# Nanobody swaps against a Hahella Suppressor of fused domain protein

The surface that the nanobody covered on this Suppressor of fused domain protein, from an unclassified Hahella, was made of exposed loops, short strands and parts of nearby helices, with both acidic and basic side chains. All structures and binding effects here were computed, and none were measured.

Target: MLGDDERRLVNDIRRTVILHDYISHWGQPISRTLCSNKKSQVDVEVYEFSSKEDGVYRLATIGISGQVLEGGGLANWEFLLSLPAEWEKEETSEVVNYLLDIMAYSLRPDVEVKVGNTIPETSLAPASWTTKAVLFDEPRGEPEEMSSFKVGHQVVDLIWLVPITEKERQLIKNSGIEEFDKWEAHSDNSLIDVKRMSIF

Starting nanobody: QVQLVESGGGLVQAGGSLRLSCAASGFTFSIDNAAWYRQAPGKEREWVAAIFSDSGSTKYADSVKGRFTISRDNAKNTVYLQMNSLKPEDTAVYYCYVYYRREYWGQGTQVTVSA

This is the structural model for those sequences.
Amino acid sequence: MLGDDERRLVNDIRRTVILHDYISHWGQPISRTLCSNKKSQVDVEVYEFSSKEDGVYRLATIGISGQVLEGGGLANWEFLLSLPAEWEKEETSEVVNYLLDIMAYSLRPDVEVKVGNTIPETSLAPASWTTKAVLFDEPRGEPEEMSSFKVGHQVVDLIWLVPITEKERQLIKNSGIEEFDKWEAHSDNSLIDVKRMSIF
Amino acid sequence: QVQLVESGGGLVQAGGSLRLSCAASGFTFSIDNAAWYRQAPGKEREWVAAIFSDSGSTKYADSVKGRFTISRDNAKNTVYLQMNSLKPEDTAVYYCYVYYRREYWGQGTQVTVSA
Repeated sequence: MLGDDERRLVNDIRRTVILHDYISHWGQPISRTLCSNKKSQVDVEVYEFSSKEDGVYRLATIGISGQVLEGGGLANWEFLLSLPAEWEKEETSEVVNYLLDIMAYSLRPDVEVKVGNTIPETSLAPASWTTKAVLFDEPRGEPEEMSSFKVGHQVVDLIWLVPITEKERQLIKNSGIEEFDKWEAHSDNSLIDVKRMSIF
Repeated sequence: QVQLVESGGGLVQAGGSLRLSCAASGFTFSIDNAAWYRQAPGKEREWVAAIFSDSGSTKYADSVKGRFTISRDNAKNTVYLQMNSLKPEDTAVYYCYVYYRREYWGQGTQVTVSA
């Protein structure tokens, strides 16, 4: 059984490794929000990264990995949310809170976070978004080495939260992710546009 | 108008079996992930089992693993909990749970396991 000091050290190391990788690829964060939970063994941080180099505003978590799951084991993922540049300055608290709300939901024992899985349409999404469901995906468009982090014996996945419509989610459920990818390839819409209509 | 209706509870002797059902009615969306929770008198509600529609996998609390089986019939919007080798400590009100836009809970079905 790890003591509190040992657990804190392991968590600090994991945080440092992941943060280093974020900074190496996205530069210095422009903001950090700390979310402390008295029952949690690991604080969760949301880092925000500037859109100025490629027009993509990024929010990424540190601290989901290492959370103790109901039924045993540790969470082994962090979330990435990518948004158009206009979200960087105007509604940041809303999107940070959304990311934290999705994190809290994803830690429930009746939720499974894996690439290809989905969250059904949810009231957790901002009211102005048309894309209120979520696809868990590989972080496409990011360097391949960003898809996971190796921290000692632990592998931590970076899961891209893709806001999708409920119609798109039903397509994925009924016909598989490859059918969604085919429609997306022919769409004029960007997947990061949270106010977009369904790609089909 | 969305409703979850549990059935199949009752009184059973230790070592016996029961099958719980949860039928969804009054909604126009598919059940996604589904779960069973239970609450014994004087205790907090606890998770029992989950079934994940995206992966087809199941997950169980340690206290029921190997004895309980969750399953789903998506065409009928119905979730089942097969409970075998029942113990007195399994006595509780069992609730089915789904999420779509918000949480939905059934009204519960009583399971009583006599020694």

Numbering runs sequentially along each chain, without an antibody scheme. Every swap was in the nanobody, and each mutant was built on and compared with the running best.

## Y99R/Y100W

In CDR3, Y99 lay against target Y105 and hydrogen-bonded to T122, while Y100 contacted P120, E121 and E166. When Y99R/Y100W was introduced, predicted binding weakened. R99 hydrogen-bonded to Y105, but W100 found no lasting partner, and binder Y37 lost its bond to target R108. Either swap could have been responsible.

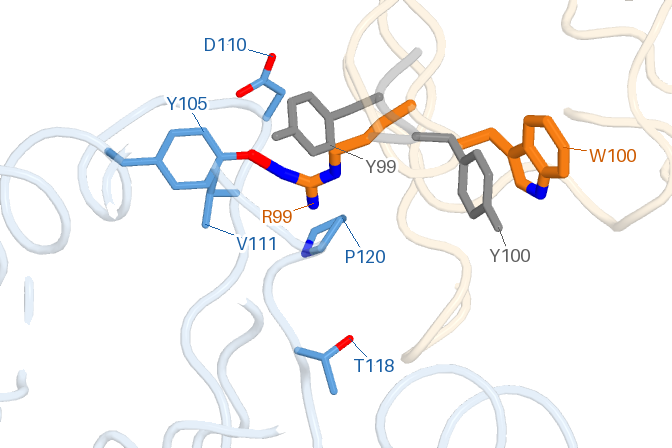
Y99R/Y100W near target Y105 and P120, with the old binder overlaid on the new pose (old side chains gray, new orange, target residues blue). Throughout, dashed lines are the polar contacts of just the one model drawn; the discussion ignores those that don't recur across predictions.

## Y99R

This mutant replaced only the ring beside target Y105 and T122. Under Y99R, the modelled interface became weaker. Arginine hydrogen-bonded to both residues, yet binder Y100 lost contact with target P120. The shape of the tyrosine may have mattered more than hydrogen bonding alone.

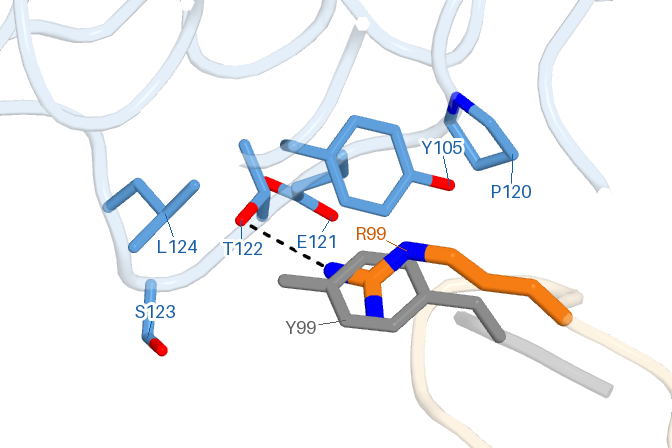
Y99R beside target Y105 and T122.

## Y97I/Y100R

CDR3 residue Y97 hydrogen-bonded to target R108 and rested against D110, and Y100 hydrogen-bonded to E121. The predicted outcome of Y97I/Y100R was a large loss of binding. No reliable pose emerged. Isoleucine cannot make the R108 bond and arginine might have repelled target R169, but the effects were not separable.

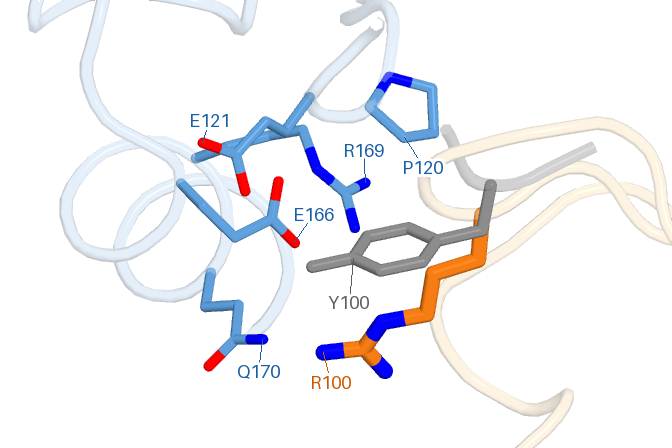
Y100R near target E121, E166 and R169.

## Y97D/R101V

Y97 spanned target R108 and D110, while CDR3 residue R101 formed a salt bridge with E121 and backbone bonds with E121 and S123. The model suggested that Y97D/R101V left affinity far lower. D97 paired with R108 but sat near the like-charged D110, and V101 made no persistent contact. Both could have contributed.

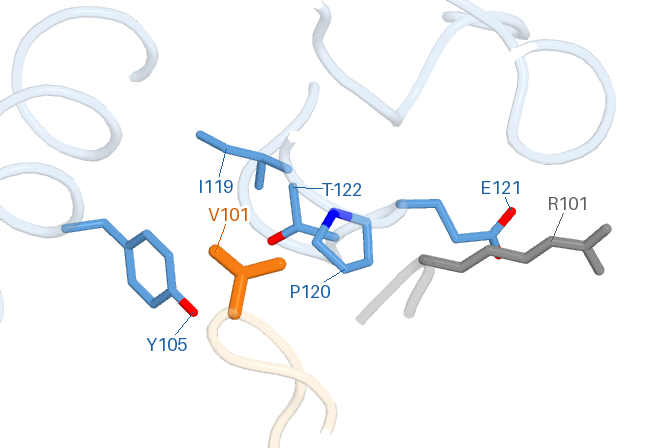
R101V near target P120, E121 and T122, with the old binder overlaid on the new pose.

## Y100D

Y100 leaned on target P120, E121 and E166. Incorporating Y100D was predicted to leave affinity about the same, so the starting design remained the running best. Aspartate only grazed P120 and E121, suggesting that the ring's contacts had added little.

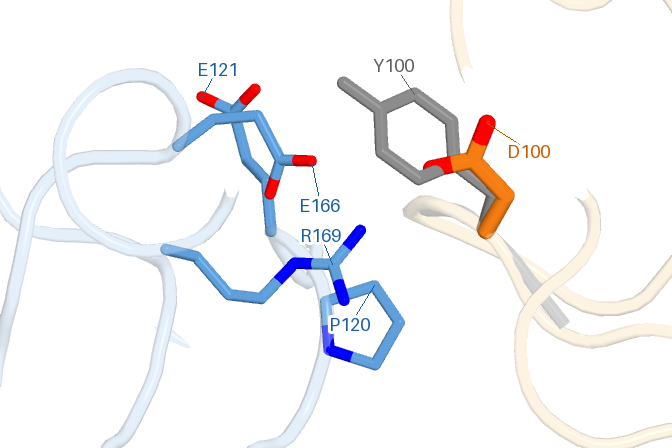
Y100D among target P120, E121, E166 and R169.

## N33S

In CDR1, N33 hydrogen-bonded to the backbone of target D110. With N33S introduced, computed binding weakened. Serine was probably too short to keep that bond, and binder K59 also lost its bond to the target E70 backbone.

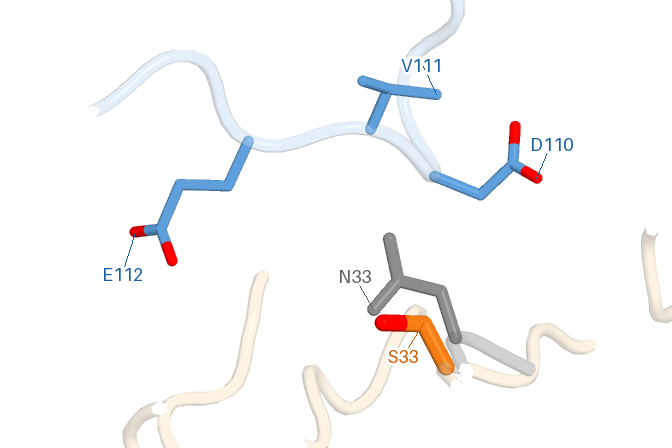
N33S beside target D110, V111 and E112.

## Y97E

The Y97 ring contacted both target R108 and D110. Under Y97E, the predicted interface became weaker. Glutamate formed a salt bridge with R108 but crowded D110 with negative charge, and binder Y37 lost its bonds to both. A neutral polar ring seemed better suited to this oppositely charged pair.

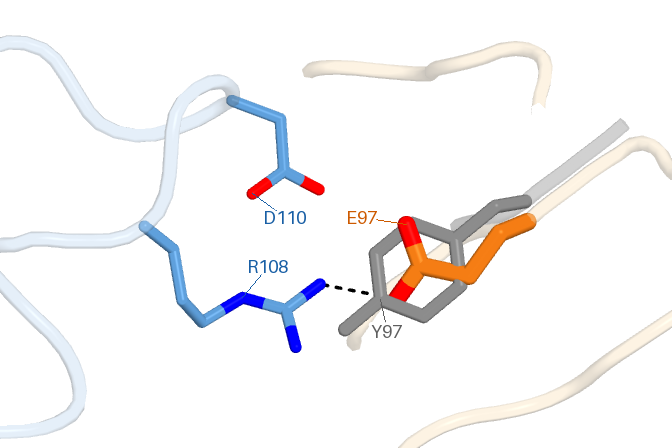
Y97E beside target R108 and D110.

## Y99W

Y99 sat against target Y105 and bonded to T122. The computed outcome of Y99W was a loss of binding. Tryptophan contacted Y105 and P120, but binder Y37 and K59 lost hydrogen bonds elsewhere. As with arginine, a longer or bulkier side chain may have nudged the nanobody out of place.

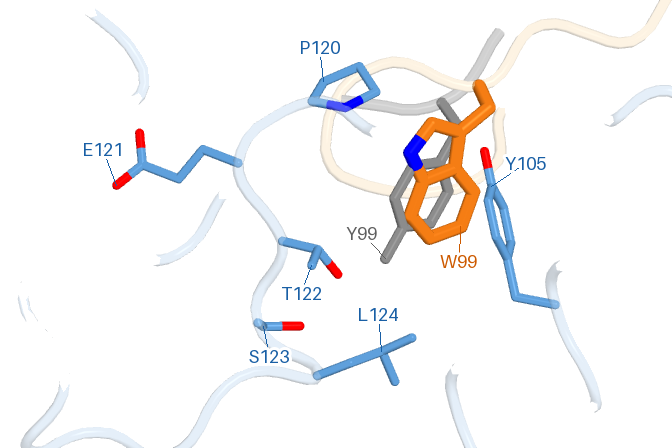
Y99W near target Y105, P120 and T122.

## A35P

A35, at the end of CDR1, touched target D110. The model suggested that A35P left affinity lower. Proline kept that contact, but binder Y97 lost its own with D110. Proline's rigid ring and missing backbone NH may have distorted the local structure.

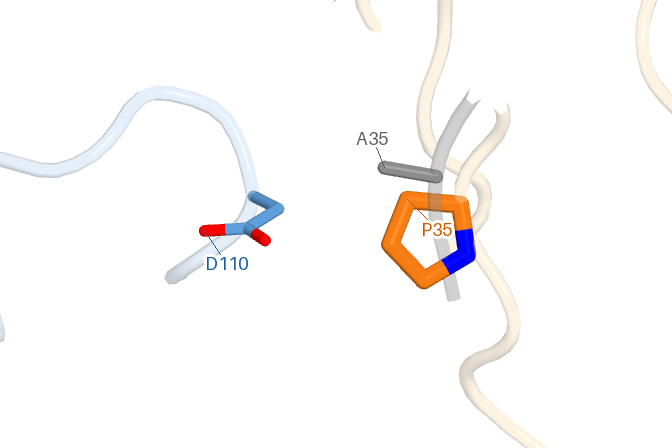
A35P beside target D110.

## D54N/Y100D

In CDR2, D54 contacted target N117 and bonded to the T118 backbone, while Y100 lay against P120, E121 and E166. Incorporating D54N/Y100D was predicted to boost affinity, and this mutant became the running best. N54 hydrogen-bonded to N117, and D100 formed a salt bridge with target R169 despite nearby E166. Binder R101 lost its bridge to E121. Since Y100D alone had been neutral, the gain probably came from D54N or the combination.

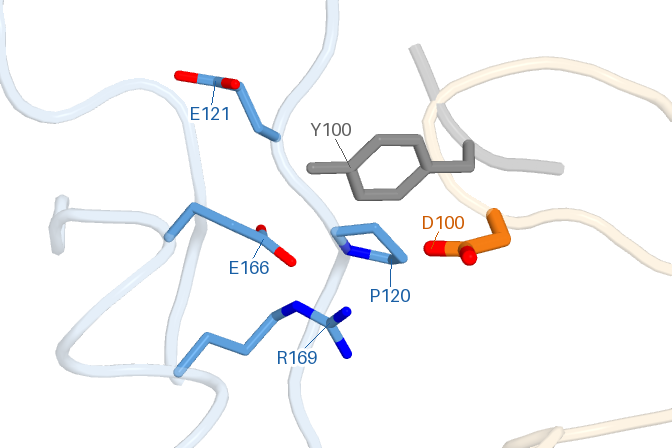
Y100D near target E166 and R169.

## S30D/A35H

In CDR1, the S30 backbone bonded to target K173, and A35 now only brushed D110. When S30D/A35H was introduced into the new running best, predicted binding weakened sharply. The complex could not be placed reliably. Histidine may have been too bulky beside D110, though S30D could not be excluded.

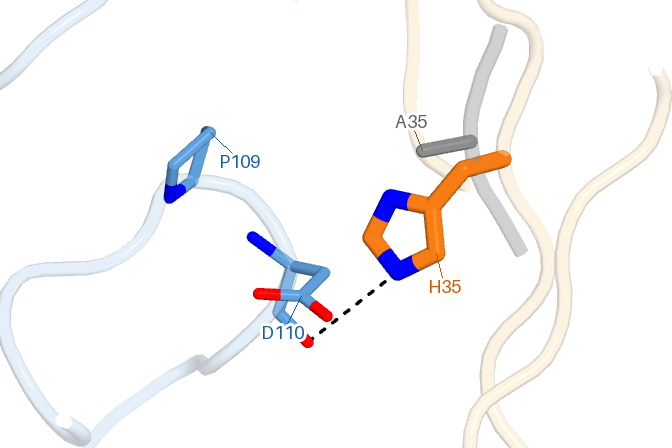
A35H near target P109 and D110.

## S55N/K59L

In CDR2, S55 hydrogen-bonded to target E112, and K59 bonded to the E70 backbone and touched G71. Under S55N/K59L, the modelled interface became much weaker. There was no dependable pose to inspect. Leucine cannot replace lysine's hydrogen bond and asparagine needs more room than serine, so either could have mattered.

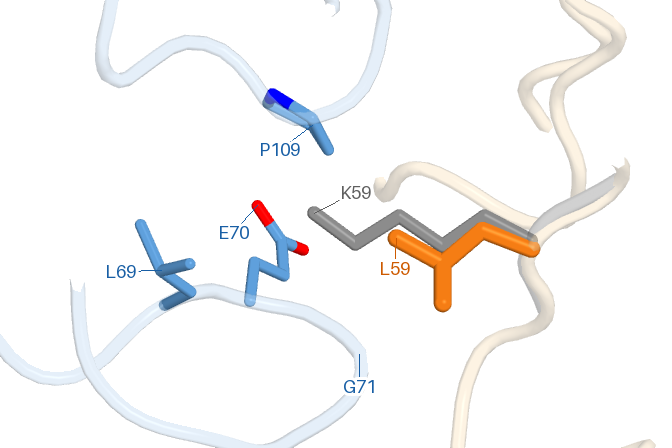
K59L near target E70 and G71, with the mutant overlaid on the earlier design's pose.

## Y97D

Y97 still bonded to target R108 and rested against D110. The predicted outcome of Y97D alone was a large loss of binding. The pose was too uncertain to read, but as with glutamate, removing the ring and placing an acid beside D110 was the likely cause.

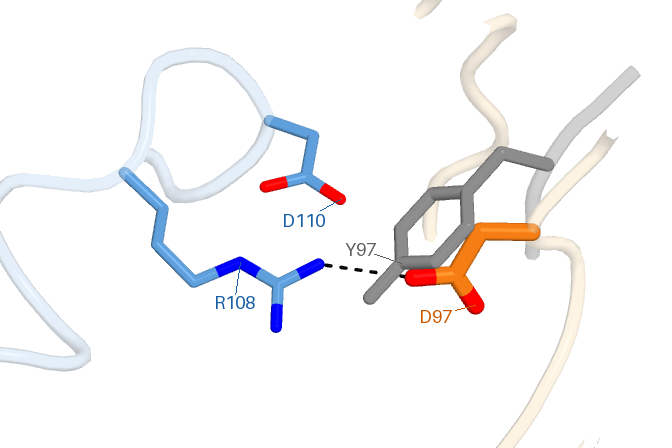
Y97D beside target R108 and D110.

## I31T/R101L

CDR1 residue I31 had no stable target contact, and R101 lay against target E121 and E166. The model suggested that I31T/R101L left affinity higher, making this the running best. T31 lightly touched target K173, L101 kept the E121 and E166 contacts, and binder D100 gained a salt bridge with K173. Binder D32 lost its bridge to R169, and Y99 its bond to T122. Position 101 apparently needed no positive charge, but neither swap could be credited alone.

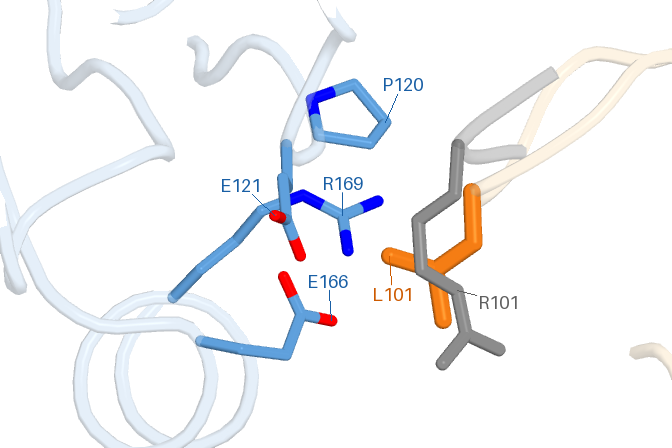
R101L near target P120, E121 and E166.

## D100I/L101Y

D100 bridged target R169 and K173, and L101 contacted E121 and E166. Incorporating D100I/L101Y was predicted to reduce affinity greatly. I100 made only glancing contact with P120 and R169, while Y101 hydrogen-bonded to target Q170. Losing the salt bridges was a plausible cause, although the larger residue at 101 may have shared the blame.

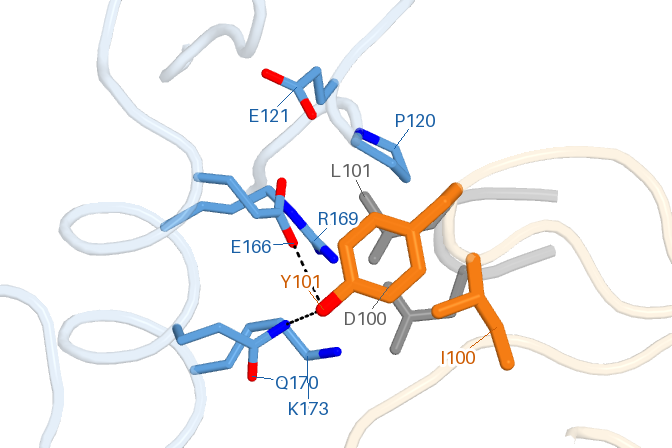
D100I/L101Y near target R169, Q170 and K173.

## R102E

CDR3 residue R102 had no lasting contact with the target. When R102E was introduced, predicted binding improved, and the mutant became the running best. Glutamate had no lasting contact either, so contacts did not explain the gain. An effect on loop shape or longer-range electrostatics was possible.

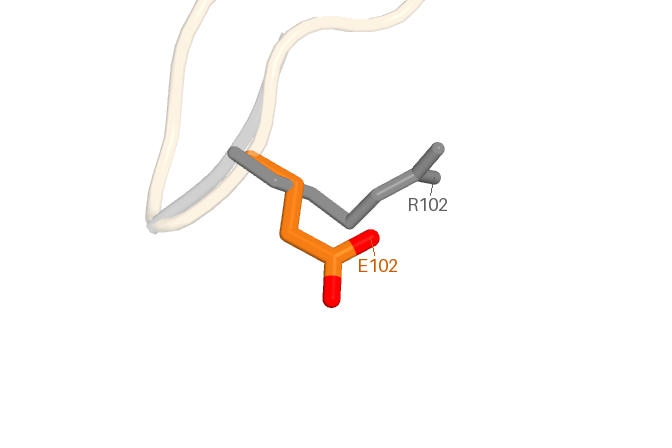
R102E, with no target residue close enough to be drawn.

## D32E

In CDR1, D32 now formed a salt bridge with target K173. Under D32E, the computed interface became far weaker. The longer acid paired with R169 instead, and binder D100 lost its own bridge to K173. One extra methylene seemed enough to disrupt the charge network.

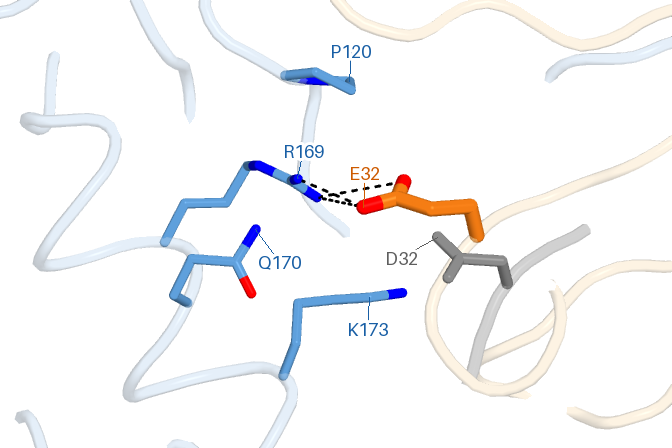
D32E near target R169 and K173.

## F52M/L101P

CDR2 residue F52 covered target D110, V111 and E112, and L101 lay against P120, E121 and E166. The predicted outcome of F52M/L101P was a loss of binding. Methionine kept the same partners, whereas proline only skimmed the surface, and binder Y37 lost its bond to D110. Either the lost aromatic ring or a constrained CDR3 could have explained it.

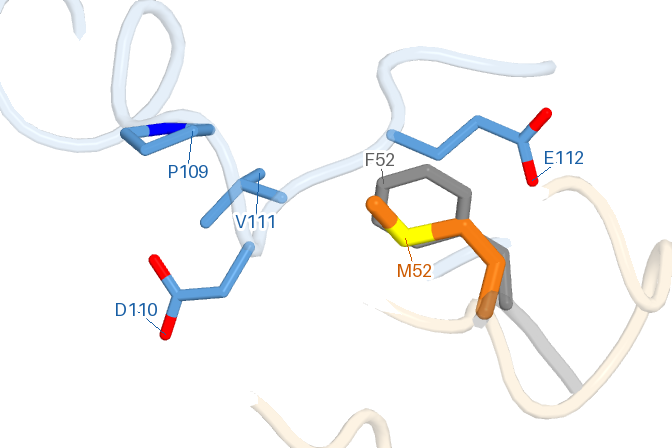
F52M beside target D110, V111 and E112.

## The final design

The best design carried I31T/D54N/Y100D/R101L/R102E. Its interface was modelled with confidence, and its predicted binding was far better than that of the start.

Final nanobody: QVQLVESGGGLVQAGGSLRLSCAASGFTFSTDNAAWYRQAPGKEREWVAAIFSNSGSTKYADSVKGRFTISRDNAKNTVYLQMNSLKPEDTAVYYCYVYDLEEYWGQGTQVTVSA

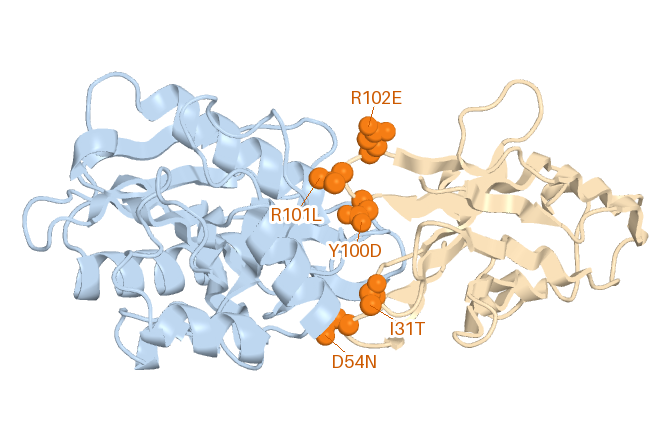
The final complex, with the target pale blue, the binder pale orange and side chains that differ from the start as orange spheres.

## What the target wanted from a binder

Around target R108 to E112, the predictions favored neutral aromatics and small residues. Binder Y37 and Y97 hydrogen-bonded to R108, while F52 and A50 lay against D110, and S55 and S57 bonded to E112. Nearby, W47 covered target E70, G71 and P109, with K59 and K65 bonding to the backbone there. Of these positions, only Y97 was swapped alone, and it tolerated neither acid. Asparagine at 33 and alanine at 35 also fared better than their replacements.

At target R169 and K173, the favored design offered short acids, D32 and D100. Tyrosine was preferred at binder position 99, against target Y105 and P120. N54 beside target N117, T31 beside K173 and L101 against P120, E121 and E166 all arrived in paired swaps, so their individual value remained uncertain. E102 helped without a steady contact.

The predictions argued against an acid at 97, a longer acid at 32, arginine or tryptophan at 99, and proline at 35. A new salt bridge was no guarantee of better predicted binding when it sat beside a like charge or displaced an existing pair.